The target was lipoate--protein ligase from an Altiarchaeales archaeon.

Target sequence: MEFQEVKMLSSNYKSSGGLIRIRADIQENKINDIMITGDFFIFPDSRIEEIENALEGKELNLDEIRNTIDEILKDSQSTLETEDFVNAIAGLQQEKLAE

Starting antibody Fv, with heavy chain (HC) and light chain (LC) each numbered sequentially: VH: QVQLPESGPRLVKPSETLSLTCSVSGEPVNSKRALWTWIRQHPGKGLEWIGNIFYRGKTTYSPSLKTRLTISIDTSKNQFYLRLNSATAADTAVYYCARSRISDGGRTRYATGMDVWGQGTTVTVSS VL: DIVMTQSPLSLPVTPGEPASISCRSSQSLLSRSGYTFLDWYLQKPGQSPQLLIYLVSNRASGVPDRFSGSGSGTYFTLKISRVEAEDVGVYYCMQDYKTPPTFGQGTKVEIK

Co-folded model of the target and the binder:
Amino acid sequence: MEFQEVKMLSSNYKSSGGLIRIRADIQENKINDIMITGDFFIFPDSRIEEIENALEGKELNLDEIRNTIDEILKDSQSTLETEDFVNAIAGLQQEKLAE
Amino acid sequence: QVQLPESGPRLVKPSETLSLTCSVSGEPVNSKRALWTWIRQHPGKGLEWIGNIFYRGKTTYSPSLKTRLTISIDTSKNQFYLRLNSATAADTAVYYCARSRISDGGRTRYATGMDVWGQGTTVTVSS
Amino acid sequence: DIVMTQSPLSLPVTPGEPASISCRSSQSLLSRSGYTFLDWYLQKPGQSPQLLIYLVSNRASGVPDRFSGSGSGTYFTLKISRVEAEDVGVYYCMQDYKTPPTFGQGTKVEIK
């Protein structure tokens, strides 16, 4: 019996500020679910949860995602910049196309 | 040993700028492994977080102070600073600088608690 | 803002006896990273605050093992197994899960 697995797209992006790992359920170019982990620092820690929550239900549109993340990171400290997250998310598009 | 003496004027007139210096020794102020914080304590009261600064000058500020507040860093002097514009009597407090370390590992990196504190400097805002 | 509420606010103690301080947060301090961002500080008379416990239960360097922390979610406890005269001062819980980081009102521990 063949096990049918829900396919989560993944991206690992290494920046000068650390490694970003993304797992996302993308259906019809919408982000149904997204998890961001990795080897980086962000303060306060709740900013990661804010990014994940803000992206759920959104189209996979890098310009809109950049604006969303930039707004969330305005009042935070991190080893990462907005574009590091955008590049990591862009890797999901690469993964999607390679299927 | 990391040490964080605070310095600056002890008396500030209303409407003037409150300016303090935290001199850091034993660790570079631009370290990626440290988060530098200002805390204050009003007379007879508890502790209030003001804001912090991370390497390359990235800051986070208390929302209640944000419009008057600047925290900055000078790597050549190994210092970080507090400026609070338009001082009022409500700004009278003991001011502390403090350091948190950034963890080396785990699921993500986190700032530890503030494990090094300066001795505190009392600032009075009065005419 | 996350409100941190300590109990009791005043705690007279007898040396050699145990003591316990509680702290409640208005929101959960548990992150999706699995860390709970609750710290404890002691400010001895005339001194700067000093870190006792970070992330609920981790003792800071140099802190005696008579101090222990526990709790989860929104309710946290600091315990001193045998109070010593040098333990007097004001104890604060603090969260730094969300901006702004906030402290409890403090619990003043003093000898009876």

Nothing was measured in a laboratory; all structures and effects on binding were computed.

## Step 1: HC K58W

HC Lys58, in CDR-H2, formed a salt bridge with target Glu81. Due to K58W, the predicted interaction was undermined. The variant could not be placed reliably on the target, but a bulky, neutral indole presumably made a poor substitute for a flexible cation beside an acid.

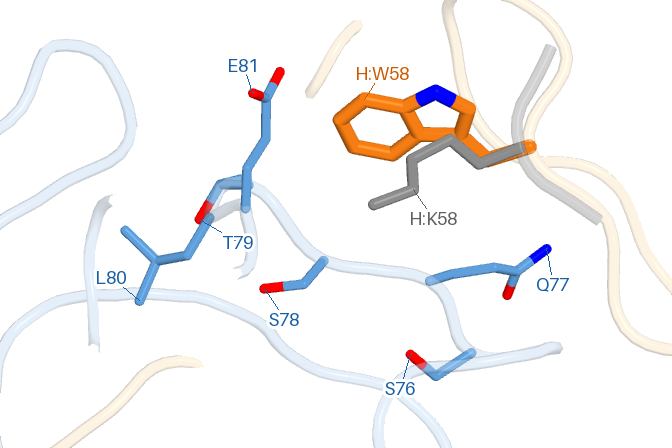
HC K58W near target Gln77 and Glu81, with the old side chain gray, the new one orange and target residues blue. Only one of the repeated predictions is pictured each time, with dashes for its possible hydrogen bonds; a bond that most other predictions lack is treated as absent in the text.

## Step 2: HC I102S

HC Ile102, in CDR-H3, rested against target Phe41. When binding was computed for the I102S variant, the result was a loss relative to the incumbent, the best design so far. No dependable structure emerged; small, polar serine probably could not cover the aromatic ring as isoleucine had.

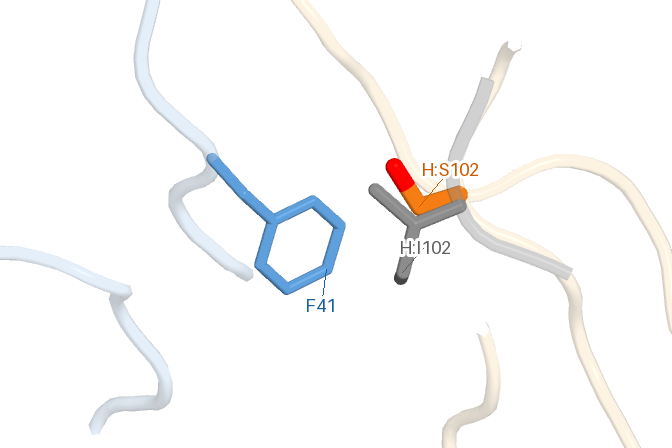
HC I102S beside target Phe41.

## Step 3: LC Y97N

LC Tyr97, in CDR-L3, lay against target Ser46 and hydrogen-bonded to it and to Glu49. Introduced into this binder, Y97N was a setback for predicted binding. The new geometry was uncertain, though asparagine likely offered too little surface to replace the ring.

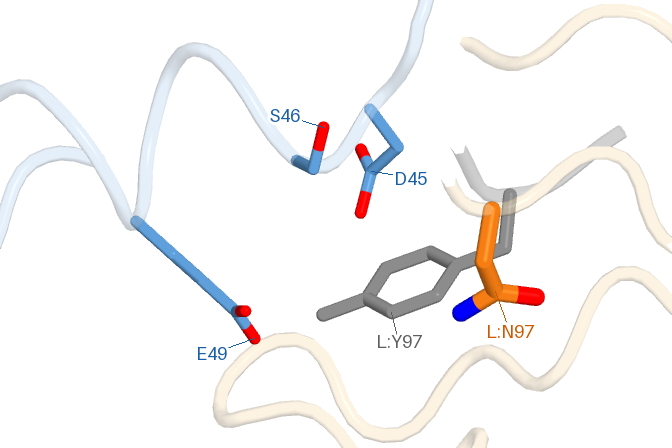
LC Y97N with target Asp45, Ser46 and Glu49.

## Step 4: LC K98H

Neighboring LC Lys98 also touched target Ser46. The K98H mutation weakened the modelled interaction. Its contacts could not be established, but shorter, mostly neutral histidine may have sacrificed both reach and attraction to this acidic region.

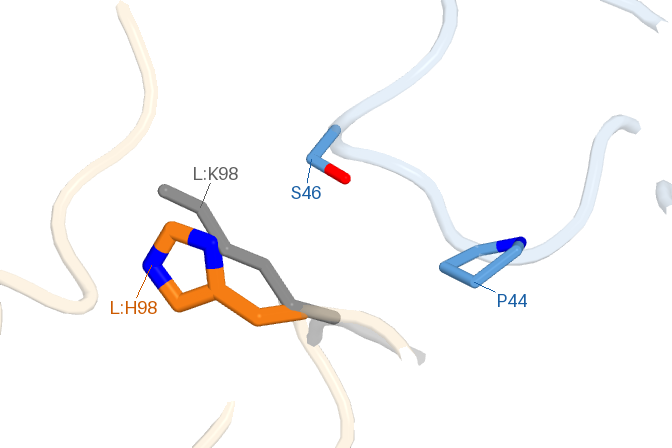
LC K98H near target Pro44 and Ser46.

## Step 5: HC T60L

HC Thr60, in CDR-H2, hydrogen-bonded to target Gln77. Binding was evaluated for the T60L variant, and the prediction was a large gain, making it the incumbent.

Leucine packed against target Phe43, Asp75 and Gln77. Elsewhere, HC Leu35 reached target Phe41 and LC Arg32 gained a backbone hydrogen bond to target Glu49, while HC Asn52 lost one to target Gln77. Burying nonpolar surface around target Phe43 apparently outweighed the polar contacts surrendered.

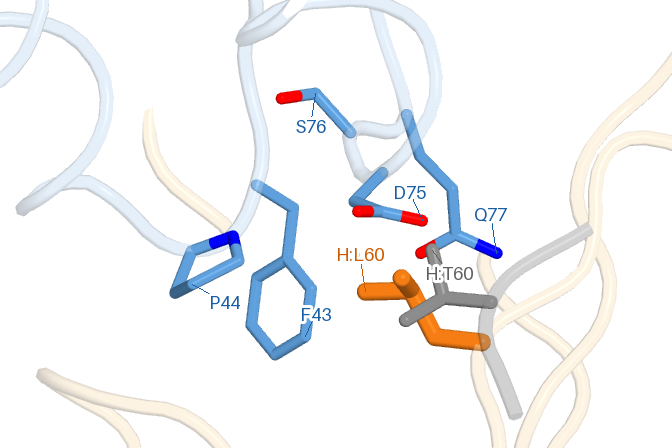
HC T60L among target Phe43, Asp75 and Gln77.

## Step 6: HC K58R

HC Lys58 now paired with target Glu81 and made backbone-mediated hydrogen bonds with Gln77 and Ser78. In this binder, K58R set predicted binding back.

Arginine kept only the bond to target Gln77, and CDR-H3 lost contacts with target Thr37 and Gly38. Preserving charge was not enough: in this background, the larger guanidinium group seemed to fit less well.

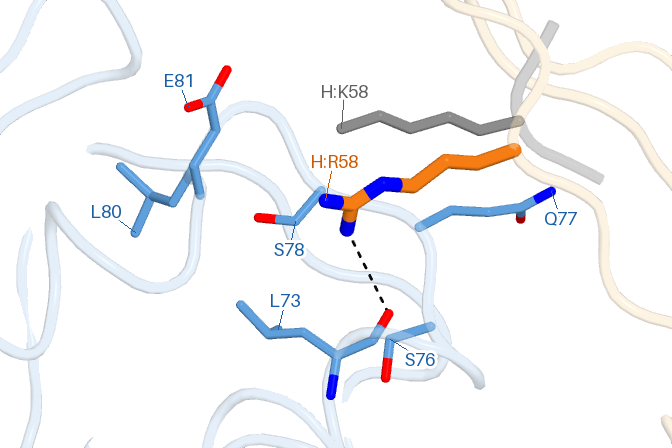
HC K58R with target Gln77, Ser78 and Glu81.

## Step 7: HC L35V and F54L, LC F37L and Y97F

HC Leu35, in CDR-H1, touched target Phe41 and Phe43, while HC Phe54, in CDR-H2, covered target Phe41 and Gln77 through Thr79. LC Phe37, in CDR-L1, met target Asp45, and LC Tyr97 engaged target Ser46 and Glu49. Due to L35V, F54L, F37L and Y97F together, the predicted interaction was severely undermined.

No trustworthy arrangement was obtained. Every mutation trimmed a contacting side chain, suggesting a cumulative loss of fit, but none could be blamed individually.

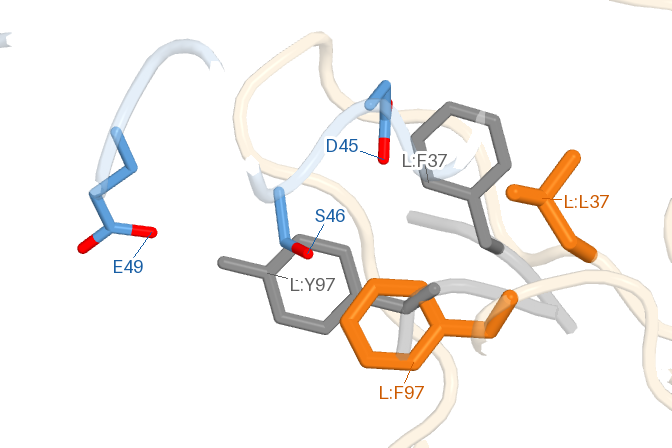
LC Y97F and F37L near target Asp45, Ser46 and Glu49.

## Step 8: LC Y35R

LC Tyr35, in CDR-L1, had no persistent contact with the target. For the Y35R variant, computed binding showed a gain over the incumbent, and the mutation was kept alongside HC T60L. Arginine found no steady partner either, so contacts did not explain the result; longer-range attraction to the target's acidic residues was one possibility.

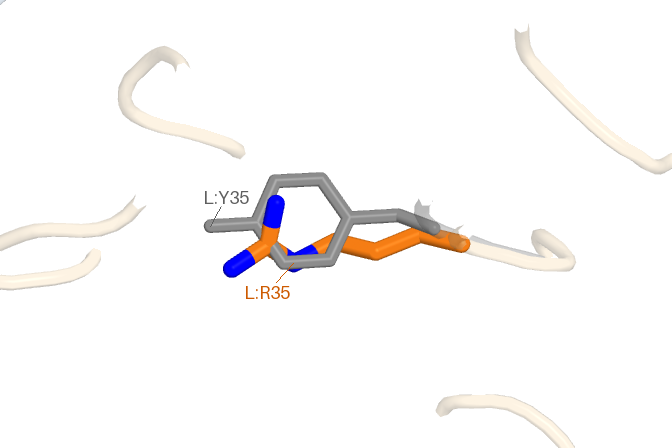
LC Y35R, with no target residue near enough to draw.

## Step 9: HC P28S, K58R and G106A, LC D96T

HC Pro28, in CDR-H1, had no lasting target contact, and HC Gly106, in CDR-H3, only grazed target Gly38. HC Lys58 now engaged just target Gln77, while LC Asp96, in CDR-L3, lay against target Phe43. Introduced together, P28S, K58R, G106A and D96T improved predicted binding, and all were carried forward.

HC Arg58 hydrogen-bonded to target Gln77 and the backbone of Ser78 and Leu80, and formed a salt bridge with Glu81. LC Thr96 still touched target Phe43, joined by LC Pro101, whereas HC Ser28 and Ala106 made no stable contacts. LC Arg35 paired with target Asp45 in this design. Less favorably, HC Asp104 approached the like-charged target Asp39, and some packing on target Thr37 and Thr79 disappeared.

The HC Arg58 network or the removal of a charge beside target Phe43 may have helped. Neither was isolated, and K58R alone had fared worse in an earlier background.

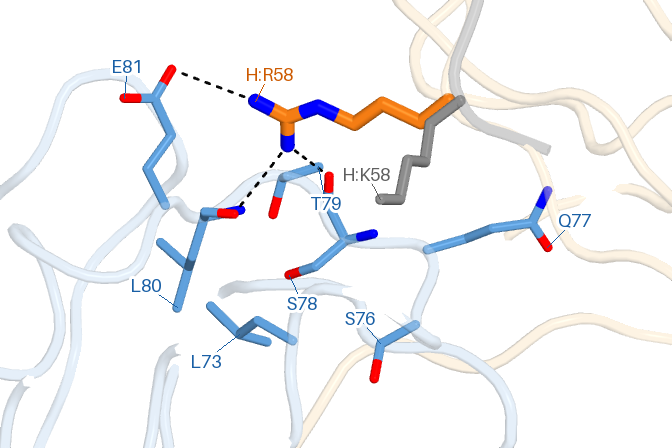
HC K58R beside target Gln77, Ser78, Leu80 and Glu81.

## Step 10: HC L60F

HC Leu60 sat among target Phe43, Asp75 and Gln77. With L60F, the modelled interaction was greatly weakened. The complex could not be predicted with confidence; a rigid ring was plausibly too large or awkwardly shaped for a space that suited leucine.

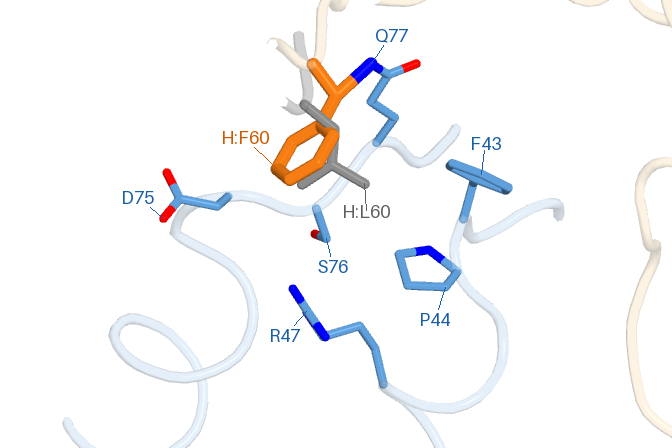
HC L60F among target Phe43, Asp75 and Gln77.

## Step 11: LC Y97W

LC Tyr97 packed and hydrogen-bonded with target Ser46 and Glu49. Binding was computed for the Y97W variant, and the result was parity with the incumbent, which stayed.

Tryptophan spread across target Asp45, Ser46 and Glu49 but lost hydrogen bonding, including that to Glu49; LC Ser31 also released target Asp45. Broader packing perhaps compensated. Taken with Y97N, this suggested that a large ring mattered here.

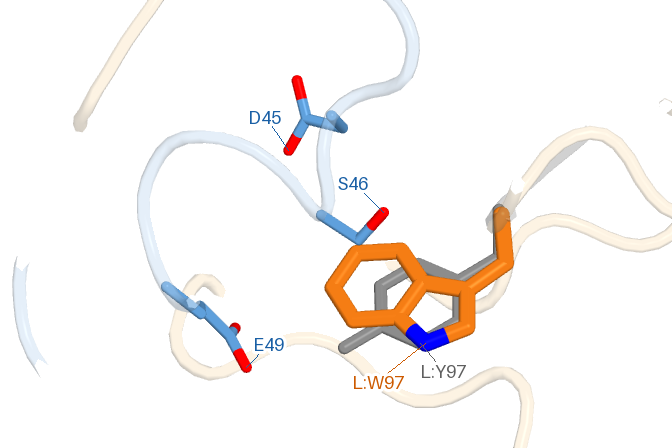
LC Y97W against target Asp45, Ser46 and Glu49.

## Step 12: LC T99V

LC Thr99, in CDR-L3, hydrogen-bonded to target Arg47. In this binder, T99V was neutral for predicted binding and was not kept. Similar in size but lacking the hydroxyl, valine leaned on target Pro44 instead. Nearby contacts came and went, and the exchanges seemingly balanced.

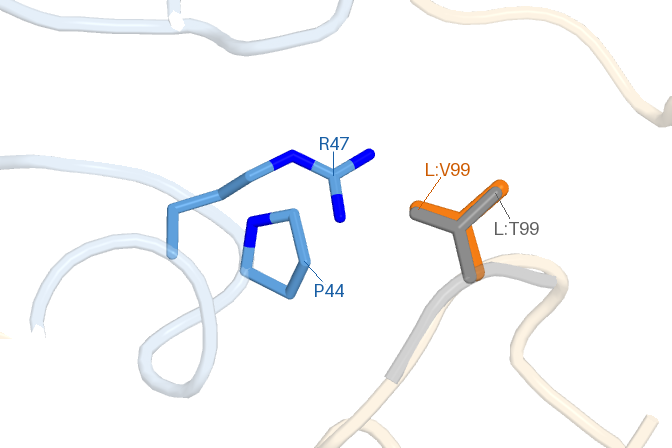
LC T99V near target Pro44 and Arg47.

## Step 13: HC I53L

HC Ile53, in CDR-H2, only brushed target Gln77. The I53L mutation left the predicted interaction essentially undisturbed, and the incumbent stood. Leucine was equally peripheral, although HC Asn52 gained packing against target Gln77. The side chain probably contributed little to the interface in either form.

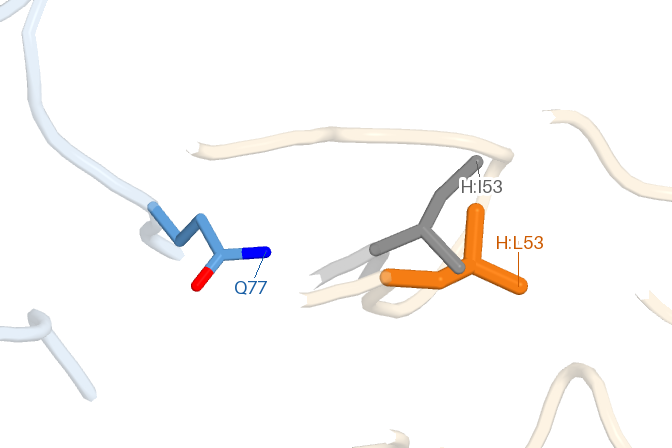
HC I53L near target Gln77.

## Step 14: HC L35W

HC Leu35 contacted target Phe43. When the L35W variant was examined, the result was a loss in predicted binding.

Tryptophan kept that contact and added a hydrogen bond to target Gln77, but HC Ala111 and LC Thr96 both came away from target Phe43. Its bulk likely disrupted the shared packing, costing more than the new bond returned.

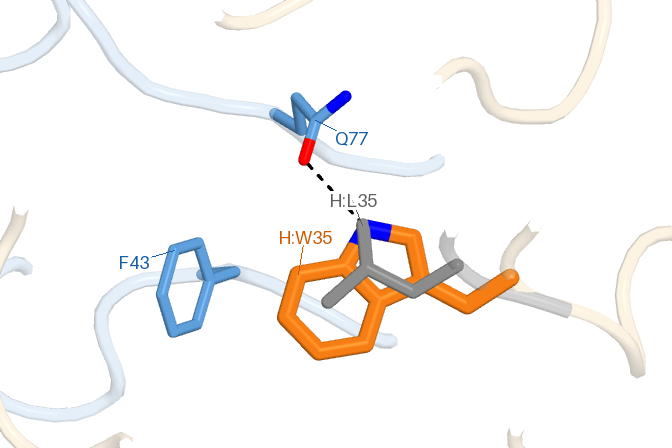
HC L35W with target Phe43 and Gln77.

## Step 15: HC R56K, L60R and I102V, LC S31D

HC Arg56, in CDR-H2, formed a salt bridge with target Glu81, and HC Leu60 touched target Phe43, Asp75 and Gln77. HC Ile102 met target Phe41, while LC Ser31, in CDR-L1, hydrogen-bonded to target Asp45. Together, R56K, L60R, I102V and S31D were a major setback for predicted binding.

HC Lys56 lost the salt bridge and HC Arg60 lost target Asp75, though HC Val102 retained its contact. LC Asp31 sat close to target Asp45, and HC Leu35 and Ala111 left target Phe43. Repulsion between the acids and a charge in the hydrophobic cluster were plausible causes, but could not be separated.

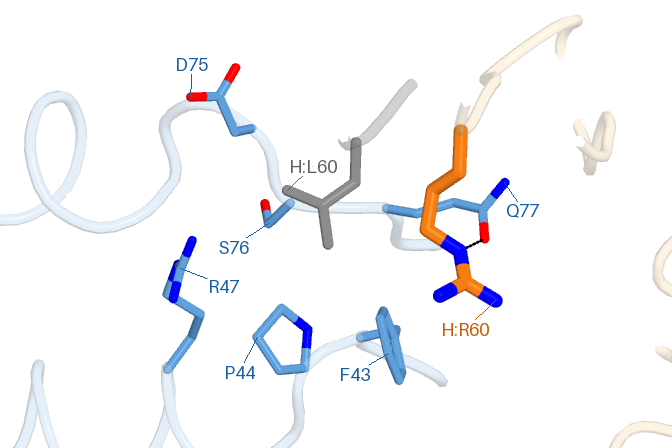
HC L60R among target Phe43, Asp75 and Gln77.

## Step 16: HC R56S

HC Arg56, the partner of target Glu81, was next mutated alone. After R56S, the computed interaction was about as strong as before, and the incumbent remained.

Serine made no sustained contact, and contacts elsewhere were both gained and lost. The salt bridge appeared dispensable, perhaps because HC Arg58 also paired with target Glu81.

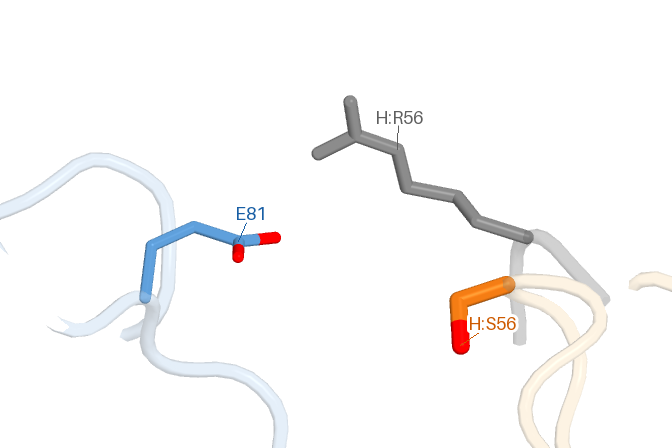
HC R56S near target Glu81.

## Step 17: HC F54L

HC Phe54 covered target Phe41, Gln77, Ser78 and Thr79. Predicted binding for the F54L variant was level with the incumbent, which was retained.

Leucine held only target Phe41 and Gln77, but HC Tyr55 picked up target Thr79 and HC Leu35 reached target Phe41. Neighbors apparently made up for the smaller side chain, so this mutation alone was unlikely to explain step 7.

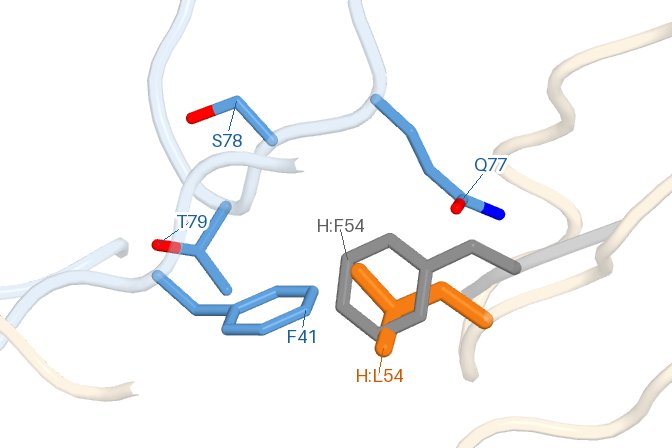
HC F54L with target Phe41, Gln77, Ser78 and Thr79.

## The final design

The best design came from step 9 and carried HC P28S, K58R, T60L and G106A with LC Y35R and D96T. Its predicted binding was far better than that of the start, and its interface was modelled with confidence.

Final sequence: VH: QVQLPESGPRLVKPSETLSLTCSVSGESVNSKRALWTWIRQHPGKGLEWIGNIFYRGRTLYSPSLKTRLTISIDTSKNQFYLRLNSATAADTAVYYCARSRISDGARTRYATGMDVWGQGTTVTVSS VL: DIVMTQSPLSLPVTPGEPASISCRSSQSLLSRSGRTFLDWYLQKPGQSPQLLIYLVSNRASGVPDRFSGSGSGTYFTLKISRVEAEDVGVYYCMQTYKTPPTFGQGTKVEIK

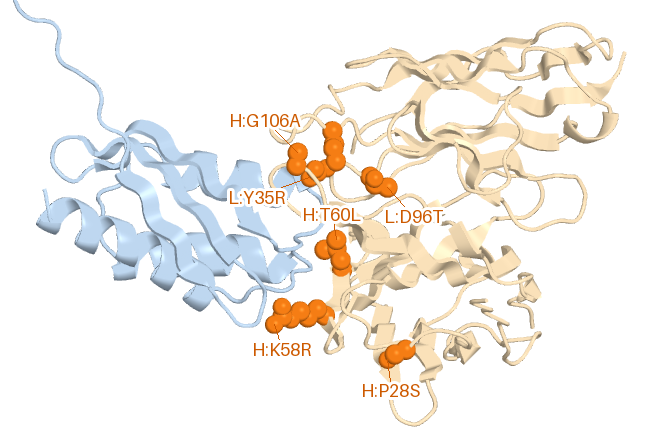
The final complex, with the target pale blue, the binder pale orange and side chains that differ from the start as orange spheres.

## What this target wanted

The predictions favored well-fitted nonpolar packing around target Phe41 and Phe43, supplied by HC Leu35, Phe54, Leu60, Ile102 and Ala111. Leucine was the clear preference at HC position 60 and was tolerated at HC 54.

Around that core, the favored design met target acids with cations: HC Arg58 at Glu81, HC Lys66 at Asp75, HC Arg109 at Asp39, LC Arg35 at Asp45 and LC Arg32 at Glu52, although not all were tested individually. Near target Ser46, the predictions preferred a large aromatic at LC 97 and lysine over histidine at LC 98. HC 53, HC 56 and LC 99 each tolerated the substitution tried.

The predictions argued against bulky aromatics at HC 35, 58 and 60, and against small polar residues at HC 102 and LC 97. On the weaker evidence of combined mutations, they also discouraged trimming several contacting side chains at once, putting a charge at HC 60, or placing an acid beside target Asp45.